The site on this target, a clan AA aspartic protease from a PVC group bacterium, poses a problem of mixed chemistry. It is built largely from β-strands, with aromatic and aliphatic side chains set among acidic and basic ones. A binder has to cover the nonpolar surface while finding partners for the charges and backbone groups that it shields from water.

Target sequence, possibly one domain of the protein: MIWGVVNARREAVVTLHLRGPDGAEISVDAVVDSGFSGSLTLPAATVTTLGLTRQSGGSAIFADGSSHSFDIFAAEVEWDGNWRTILVSAVGTETLMGMGLLVGHELRIEVVPGGEVEINPLP

The starting design is an antibody Fv, numbered sequentially along each chain: VH: EVKLVESGGGLVKPGGSLKLSCAASGFLFEFNHMSWVRQTPEKRLEWVVSIYPSGDDNYLDSVKGRFTVSRDNARNILYLQMTSLRSEDTAMYFCARILPIGSNGYGAMDVWGAGTSVTVSS VL: DVLMTQTPLSLPVSLGDQASISCRSSQTLQRRKGRNFLDWFLQKPGQSPKLLIYKASERFSGVPDRFSGSGSGTDFTLKISRVEAEDLGVYYCFQNRPLQGTFGGGTKLEIK

Folding the sequences together gives this model.
């Protein structure tokens, strides 16, 4: 079970604990984005801080219709008390949590500032 | 070792200005929520402001428009710019780290500095 | 605006006594699944506050098990099963709702 909060900008925010291959650990505030099919995006500076190693490349169509390429990395996220390996896209300036990380879970959001965000395993 | 060291307090006249600093060490400052809390001479604690890694901030209503929090993530310094100071702003000012506890998104002020004293008096 | 009321303001005890401190909020601090957004702090003389209890009942790392928090909604209690000299100081409750928090007025635990 994972909990978060809706901020003053009405974004559903969840704090994630991340770990790199060399044991570097950080906490990041991730905005839940149900329109993103991957697991997690990170800014390049955060990827560097974690010491992540490039795994592959990818591309995305941005809102303006342009196509941009980006690198994909592997990181660990603490999920319900266990470390889980996920793929991270180094794209943009925000930390976004996508549907790929939410697979097998129910997402509940009380959409008001200070409202609760809940991520519960499905039966 | 996680440490927070406040500085910049002093004696100032009503209507004056003062800028507080909080030097952070022993953790990755740029990824942590930070806050300022003050303690009045009567020993009441008042949460003053919090600031997210993104720079988003939330203020106590009585200081909105007079106080500005900021952070320098490259130097690991939290600031509090205070203006239009009043006698009721007299307090010991602490900076505190907001630690996310576990994976459940609950954040608590787990580390506090020793504080810096601000006196607003004629 | 959430008001936090602590009672008593001063609690004189003998060492070894049980102590009980009450905190009441003007609004419910309880959320779904029984989460209560209330923390307890101890400020020993000459020191900054230290976190004792979070989420009403969870002991923070390194806090002795003689400290326990209980309650839900608007009424919360901190208990010390056997008061030791190092427990003396001022106890504060803190409502920790996201975006803005409020402290109680404090309870001074002192020797009779």
């Amino acid at each position: 079970m994972i909990w978060g909060v809706v901020n003053a900008r009405r974004e559903a925010v969840v704090t994630l604990h991340l770990r790199g291959p060399d044991g570097a650990e950080i906490s990041v505030d991730a905005v839940v984005d149900s329109g993103f099919s991957g697991s997690l995006t990170l800014p390049a500076a955060t990827v560097t801080t974690l010491g992540l190693t490039r795994q592959s490349g990818g591309s995305a169509i941005f809102a303006d219709g342009s196509s941009h390429s980006f690198d994909i990395f592997a990181a660990e996220v603490e999920w319900d008390g266990n470390w889980r390996t996920i793929l991270v896209s180094a794209v943009g300036t925000e930390t976004l949590m996508g549907m790929g990380l939410l697979v097998g879970h129910e997402l509940r959001i009380e959409v008001v500032p200070g409202g609760e965000v809940e991520i519960n395993p499905l039966p | 070792e996680v440490k927070l060291v406040e500085s910049g307090g002093g004696l100032v006249k009503p209507g004056g200005s003062l800028k507080l600093s909080c030097a952070a060490s022993g953790f990755l400052f740029e990824f942590n929520h930070m806050s300022w809390v003050r303690q009045t001479p009567e020993k009441r604690l008042e949460w003053v402001v919090s600031i997210y890694p993104s720079g988003d901030d939330n203020y106590l209503d009585s200081v909105k428009g007079r106080f500005t929090v900021s952070r320098d993530n490259a130097r690991n310094i939290l600031y509090l710019q205070m203006t239009s100071l009043r006698s009721e702003d007299t307090a010991m000012y602490f900076c505190a780290r907001i630690l996310p506890i576990g994976s459940n998104g609950y954040g608590a002020m787990d580390v506090w500095g020793a504080g810096t004293s601000v006196t607003v008096s004629s | 605006d959430v008001l936090m009321t602590q009672t008593p303001l001063s609690l004189p005890v003998s060492l070894g006594d049980q102590a009980s401190i009450s905190c009441r909020s003007s609004q419910t601090l309880q959320r779904r699944k029984g989460r209560n957004f209330l923390d307890w702090f101890l400020q020993k003389p000459g020191q900054s506050p230290k976190l004792l209890i979070y989420k009403a009942s969870e002991r923070f790392s390194g806090v002795p098990d003689r400290f326990s928090g209980s309650g839900s909604g608007t009424d919360f209690t901190l208990k010390i099963s056997r008061v030791e000299a190092e427990d003396l100081g001022v106890y504060y409750c803190f409502q920790n709702r996201p975006l803005q928090g409020t402290f109680g007025g404090g309870t001074k635990l002192e020797i009779k």

Every structure and outcome here comes from computational prediction, with no assay behind it.

In the starting model, the heavy chain places Phe31 against target Ile26, Thr46 and Thr49, His33 against target Asp29, and Asp56 against target Arg9. Its CDR-H3 reaches target Trp3, Thr15 and His17. The light chain's CDR-L1 lies by target Trp3, Arg108, Glu116 and Glu118, and its CDR-L3 by target Val5, Pro113 and Gly114. This design is the first running best.

## Trial 1: heavy-chain S103R

The substitution S103R in CDR-H3 is predicted to weaken binding. Heavy-chain Ser103 only grazes target Ile2, Trp3, His17, Glu78, Asp80 and Gly81. The nearby carboxylates might seem to invite an arginine, but the variant cannot be placed on the target with confidence, so its contacts are uncertain. The long side chain may simply lack room. Serine stays.

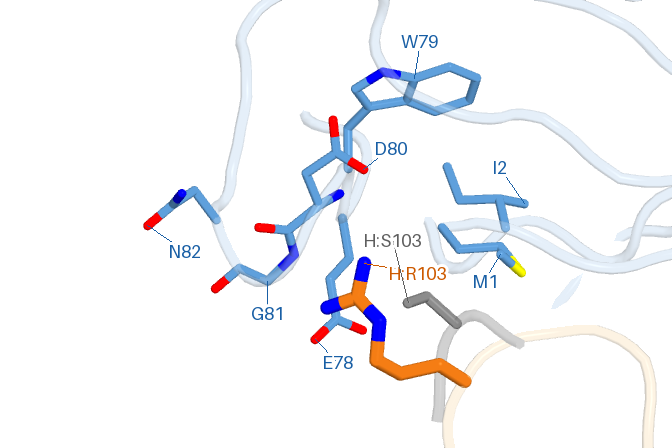
Heavy-chain S103R near target Ile2, Glu78, Asp80 and Gly81, with the old side chain gray, the new one orange and target residues blue. Here and below, any dashes link polar atoms that lie close in one sampled model; a bond that most other predictions lack is treated as absent in the text.

## Trial 2: heavy-chain L28I

With L28I in CDR-H1, predicted affinity falls. Heavy-chain Leu28 sits at the rim, brushing target Glu25, Ile26 and Thr49. Isoleucine moves the branch closer to the backbone, which could disturb the loop, but this model too has no reliable binding mode, and the contacts cannot supply a reason. Leucine is retained.

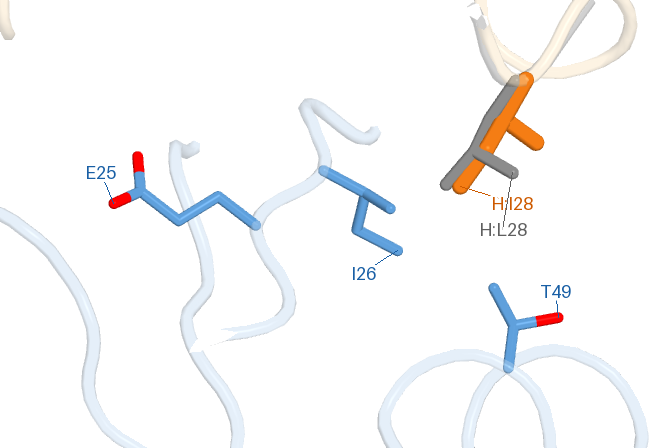
Heavy-chain L28I beside target Glu25, Ile26 and Thr49.

## Trial 3: heavy-chain G102L

G102L in CDR-H3 is predicted to be tolerated, with essentially no change. Heavy-chain Gly102 makes a backbone hydrogen bond to target His17, whereas leucine packs against that residue instead. Light-chain Arg32 also gains contact with target Trp3. The added packing seems to offset the lost bond and no more, so the starting design remains the running best.

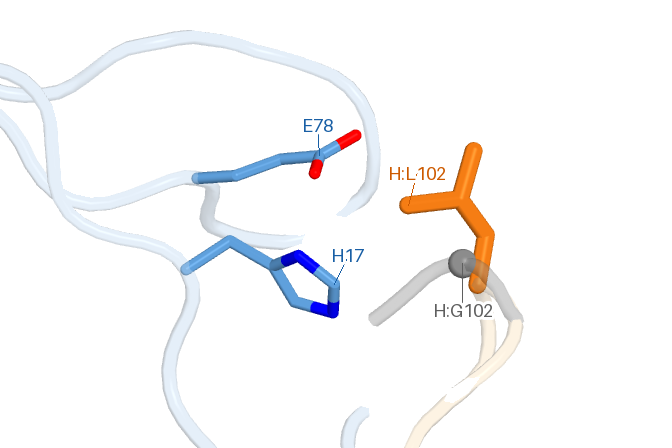
Heavy-chain G102L with target His17 and Glu78.

## Trial 4: heavy-chain P100I

P100I, also in CDR-H3, is predicted to strengthen binding greatly. Heavy-chain Pro100 rests on target Thr15 and His17. Isoleucine keeps the Thr15 packing and engages His17 through a backbone hydrogen bond. Proline has no amide hydrogen and restricts the backbone, so replacing it plausibly lets the loop settle differently.

The effects spread along the heavy chain. Ser103 now packs on target Ile2 and pairs backbone to backbone with target Trp3, while Phe31 gains a backbone hydrogen bond to target Ser27. These gains appear to outweigh the loss of heavy-chain Asn104's packing on Trp3 and of light-chain Arg31's salt bridge with target Glu116. This variant becomes the running best.

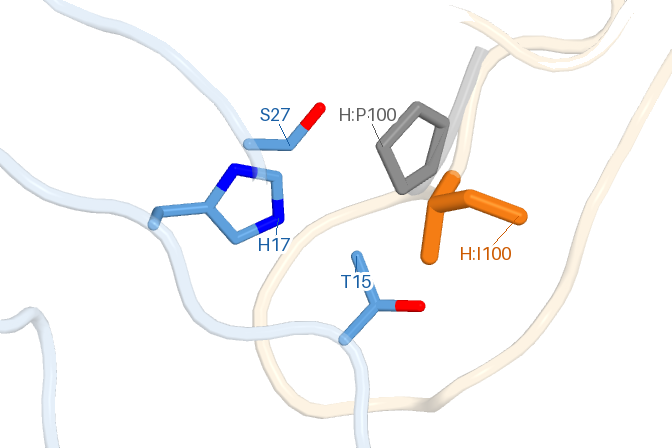
Heavy-chain P100I among target Thr15, His17 and Ser27.

## Trial 5: light-chain K33D

Predicted affinity decreases sharply with K33D in CDR-L1. In the running best, light-chain Lys33 packs on target Met1 and Trp3, forms a salt bridge with Glu118 and hydrogen-bonds to Asn120. Aspartate keeps only the Met1 contact. It probably fails on both length and charge, being too short to lie along the indole and repelled by the glutamate.

Heavy-chain Ser103 also leaves target Ile2 and Trp3 for Glu78 and Gly81, and heavy-chain Phe31 loses its bond to target Ser27, so the disturbance reaches across both chains. Lysine stays.

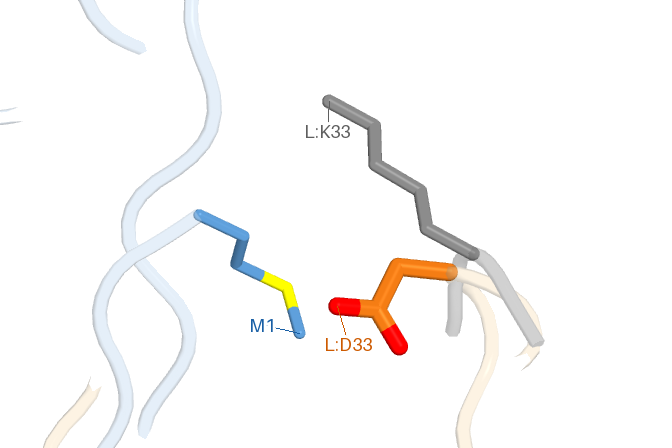
Light-chain K33D near target Met1, with the old binder laid onto the new pose.

## Trial 6: heavy-chain Y52S and N104S

The modelled interface improves when Y52S in CDR-H2 is combined with N104S in CDR-H3. Heavy-chain position 52 makes only glancing contact with target Asp29 before and after, as does position 104 with target Trp3. The one clear gain is distant: light-chain Arg31 recovers its salt bridge with target Glu116. Smaller side chains may let the Fv seat more comfortably, but neither substitution can be credited alone. Both enter the running best.

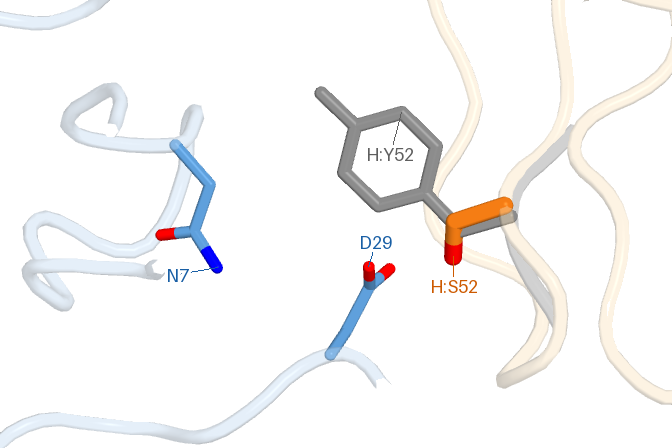
Heavy-chain Y52S with target Asn7 and Asp29.

## Trial 7: heavy-chain P53I

Predicted affinity holds about level with P53I in CDR-H2. Heavy-chain Pro53 hardly reaches target Asp29, while isoleucine packs along Ser27, Val28 and Asp29, and heavy-chain Ser52 and Ser54 gain hydrogen bonds to Asp29. However, heavy-chain His33 abandons Asp29 for target Thr15, and heavy-chain Phe31 loses its packing on target Thr46. This looks like an even exchange of contacts, and proline is kept.

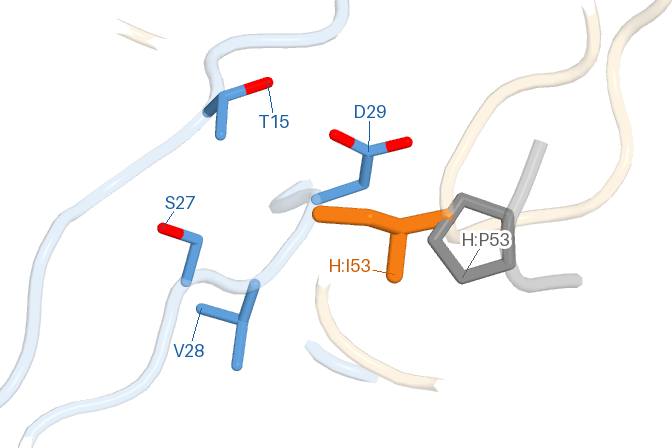
Heavy-chain P53I with target Thr15, Ser27, Val28 and Asp29.

## Trial 8: light-chain R32K and L99Q

Together, R32K in CDR-L1 and L99Q in CDR-L3 are predicted to be severely damaging. Light-chain Arg32 packs on target Trp3 and Arg108, despite the latter's like charge, makes a backbone hydrogen bond to Glu116 and forms a salt bridge with Glu118. Lysine merely packs on target Met1. Light-chain Leu99 covers target Pro113 and Gly114, whereas glutamine retains only Gly114. Heavy-chain Ser103 loses its backbone pairing with Trp3 as well.

Lysine preserves the charge but lacks the flat guanidinium, and glutamine is a more polar partner for a proline ring. Either could be responsible, and neither is carried forward.

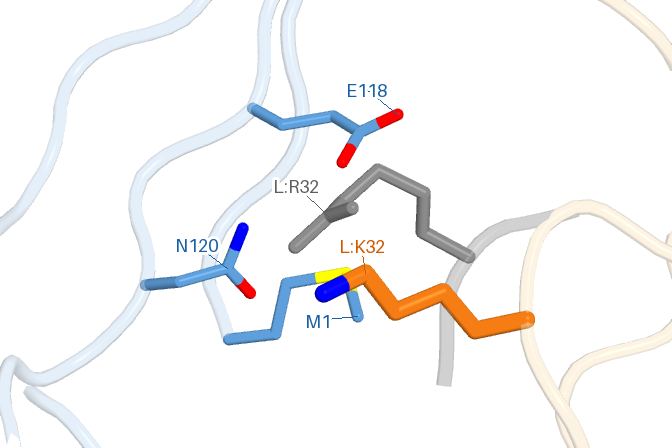
Light-chain R32K near target Met1, Glu118 and Asn120, with the old binder laid onto the new pose.

## Trial 9: light-chain K33D

K33D, now on the background carrying the two new serines, makes predicted affinity fall steeply. Aspartate again gives up target Trp3 and Glu118 and holds only Met1. Light-chain Arg31 loses its salt bridge with target Glu110 and its hydrogen bond to the Gly114 backbone, and heavy-chain Ser103 unpairs from Trp3. The lysine seems to help position its neighbours as well as making its own contacts. The running best stands.

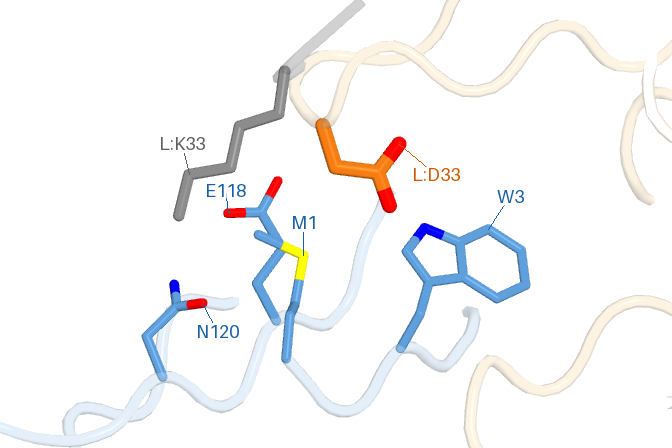
Light-chain K33D with target Met1, Trp3, Glu118 and Asn120.

## Trial 10: heavy-chain I100R and light-chain K33D

The modelled interface deteriorates when I100R accompanies K33D. Heavy-chain Arg100 packs on target Thr15 and Ser27 and forms a salt bridge with Asp29, but lacks isoleucine's backbone bond to His17. Light-chain Asp33 once more loses target Trp3 and Glu118. The decline is milder than with K33D alone, so the new salt bridge may compensate in part, although I100R is not tested by itself. Both substitutions are dropped.

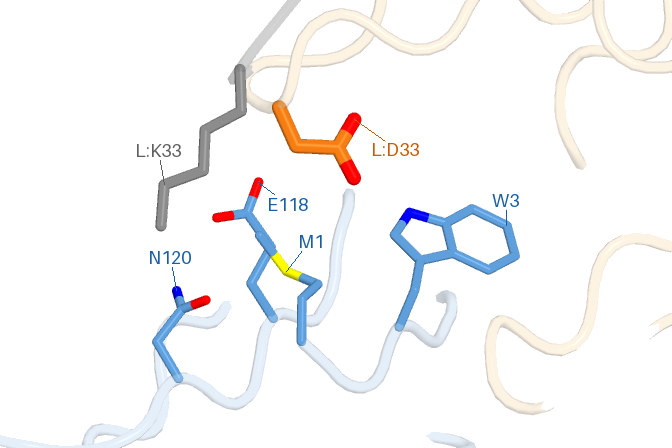
Light-chain K33D, modelled together with heavy-chain I100R, beside target Met1, Trp3, Glu118 and Asn120.

## Trial 11: light-chain R31H

R31H in CDR-L1 is predicted to weaken binding substantially. Light-chain Arg31 forms salt bridges with target Glu110 and Glu116 and hydrogen-bonds to the Gly114 backbone. Histidine, shorter and mostly neutral, packs on target Met1, Glu116 and Glu118 and hydrogen-bonds to the latter two. Meanwhile light-chain Arg32 and Lys33 come off target Trp3, and heavy-chain Ser103 loses its pairing there. Hydrogen bonds to the carboxylates apparently cannot replace arginine's charge and reach, so arginine stays.

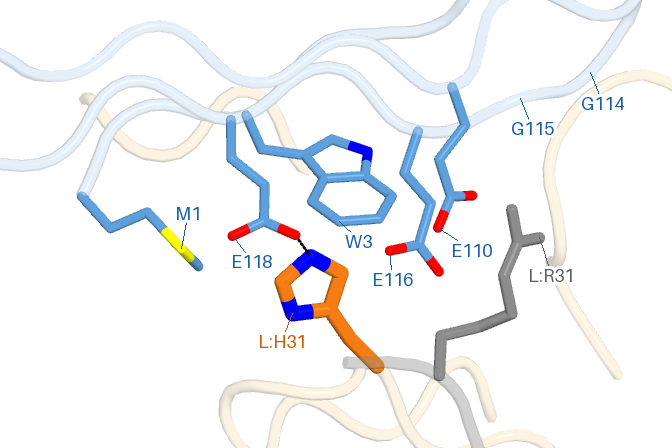
Light-chain R31H with target Trp3, Glu110, Gly114, Glu116 and Glu118.

## Trial 12: heavy-chain A108I

Predicted affinity rises with A108I in CDR-H3. Neither alanine nor isoleucine at this heavy-chain position makes a persistent contact with the target, and the only change elsewhere is the loss of light-chain Arg31's salt bridge with target Glu110. The contacts therefore do not explain the gain, though a larger hydrophobic side chain might brace the loop from within. A108I joins the running best.

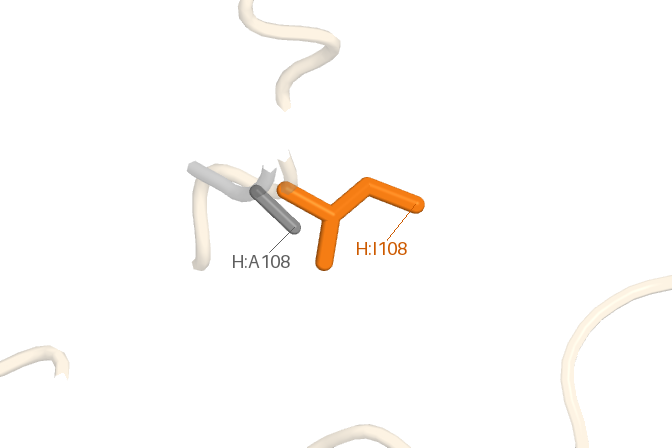
Heavy-chain A108I, with no target residue close enough to be drawn.

## Trial 13: light-chain R32I

R32I in CDR-L1 brings a large decrease in predicted affinity. Light-chain Arg32's packing on target Trp3 and Arg108 goes, along with its salt bridge to Glu118. Isoleucine makes a backbone hydrogen bond to target Glu116 and packs on Glu110, Glu116 and Glu118, which probably shields carboxylates from water without balancing their charge. Neither the removal of a like charge near Arg108 nor light-chain Arg31's renewed bridge to Glu110 makes up the difference. Arginine is retained.

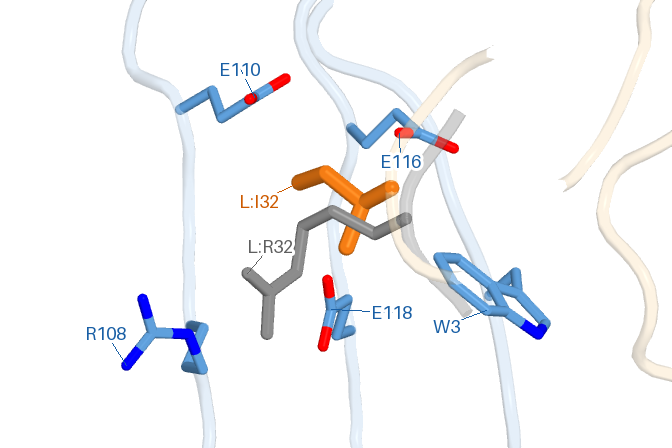
Light-chain R32I among target Trp3, Arg108, Glu110, Glu116 and Glu118.

## Trial 14: heavy-chain P53I and light-chain K33D

Pairing P53I with K33D is predicted to be damaging. Heavy-chain Ile53 again packs along target Ser27, Val28 and Asp29, now with a backbone hydrogen bond to Asp29. Light-chain Asp33 keeps both target Met1 and Trp3 this time, yet still loses the Glu118 salt bridge. Light-chain Arg32 also leaves Trp3, and light-chain Arg31 loses its bond to target Gly114. Given the earlier single substitutions, K33D is the likelier cause, and the missing bridge, common to every Asp33 variant, points to charge. Neither substitution is kept.

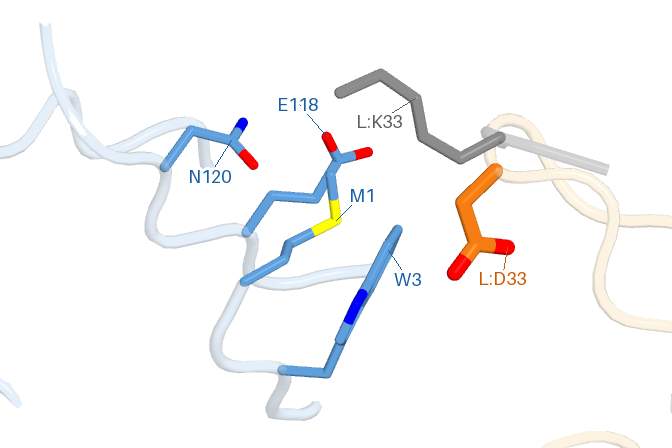
Light-chain K33D, modelled together with heavy-chain P53I, near target Met1, Trp3, Glu118 and Asn120.

## The final design

The best design overall comes from trial 12 and carries heavy-chain Y52S, P100I, N104S and A108I, with the light chain unchanged. Its interface is modelled with confidence, and its predicted binding is far stronger than that of the start.

Final sequence: VH: EVKLVESGGGLVKPGGSLKLSCAASGFLFEFNHMSWVRQTPEKRLEWVVSISPSGDDNYLDSVKGRFTVSRDNARNILYLQMTSLRSEDTAMYFCARILIIGSSGYGIMDVWGAGTSVTVSS VL: DVLMTQTPLSLPVSLGDQASISCRSSQTLQRRKGRNFLDWFLQKPGQSPKLLIYKASERFSGVPDRFSGSGSGTDFTLKISRVEAEDLGVYYCFQNRPLQGTFGGGTKLEIK

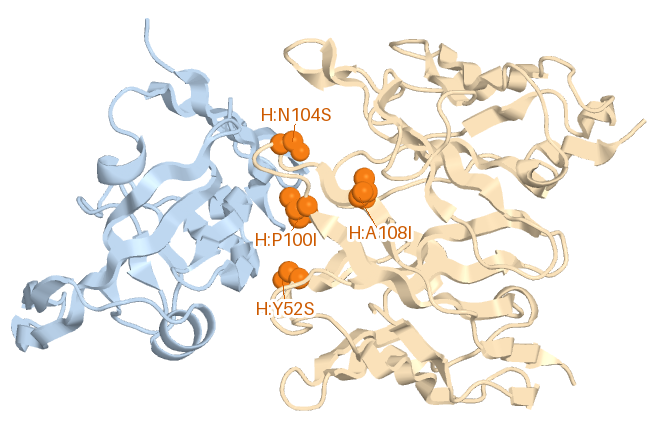
The whole final complex, with the target pale blue, the binder pale orange and the side chains that differ from the start as orange spheres.

## What this target wants

The predictions favor long, positive side chains facing target Glu116 and Glu118 and the neighbouring Trp3. Light-chain Arg31, Arg32 and Lys33 supply them, and every variant that alters one has lower predicted affinity. Avoid acidic, short or purely hydrophobic replacements here, and do not assume that lysine can stand in for arginine.

In CDR-H3, the models favor isoleucine over proline at heavy-chain position 100, against target Thr15 and His17, and a small serine over arginine at 103, whose backbone pairs with target Trp3. Isoleucine at heavy-chain 108 and the two serines at 52 and 104 are also favored, apparently indirectly. Extra packing at heavy-chain 53 or 102 brings no predicted gain, and leucine is preferred to isoleucine at 28.

The rest of the modelled interface is not probed by any single substitution, so its needs are inferred from contacts alone. On the heavy chain, these suggest aromatic Phe31 against target Ile26, Thr46 and Thr49, hydrogen-bonding His33 at target Asp29, and acidic Asp56 at target Arg9. On the light chain, they suggest basic Arg35 at target Trp3 and Glu116, and nonpolar Pro98 and Leu99 over target Val5, Pro113 and Gly114.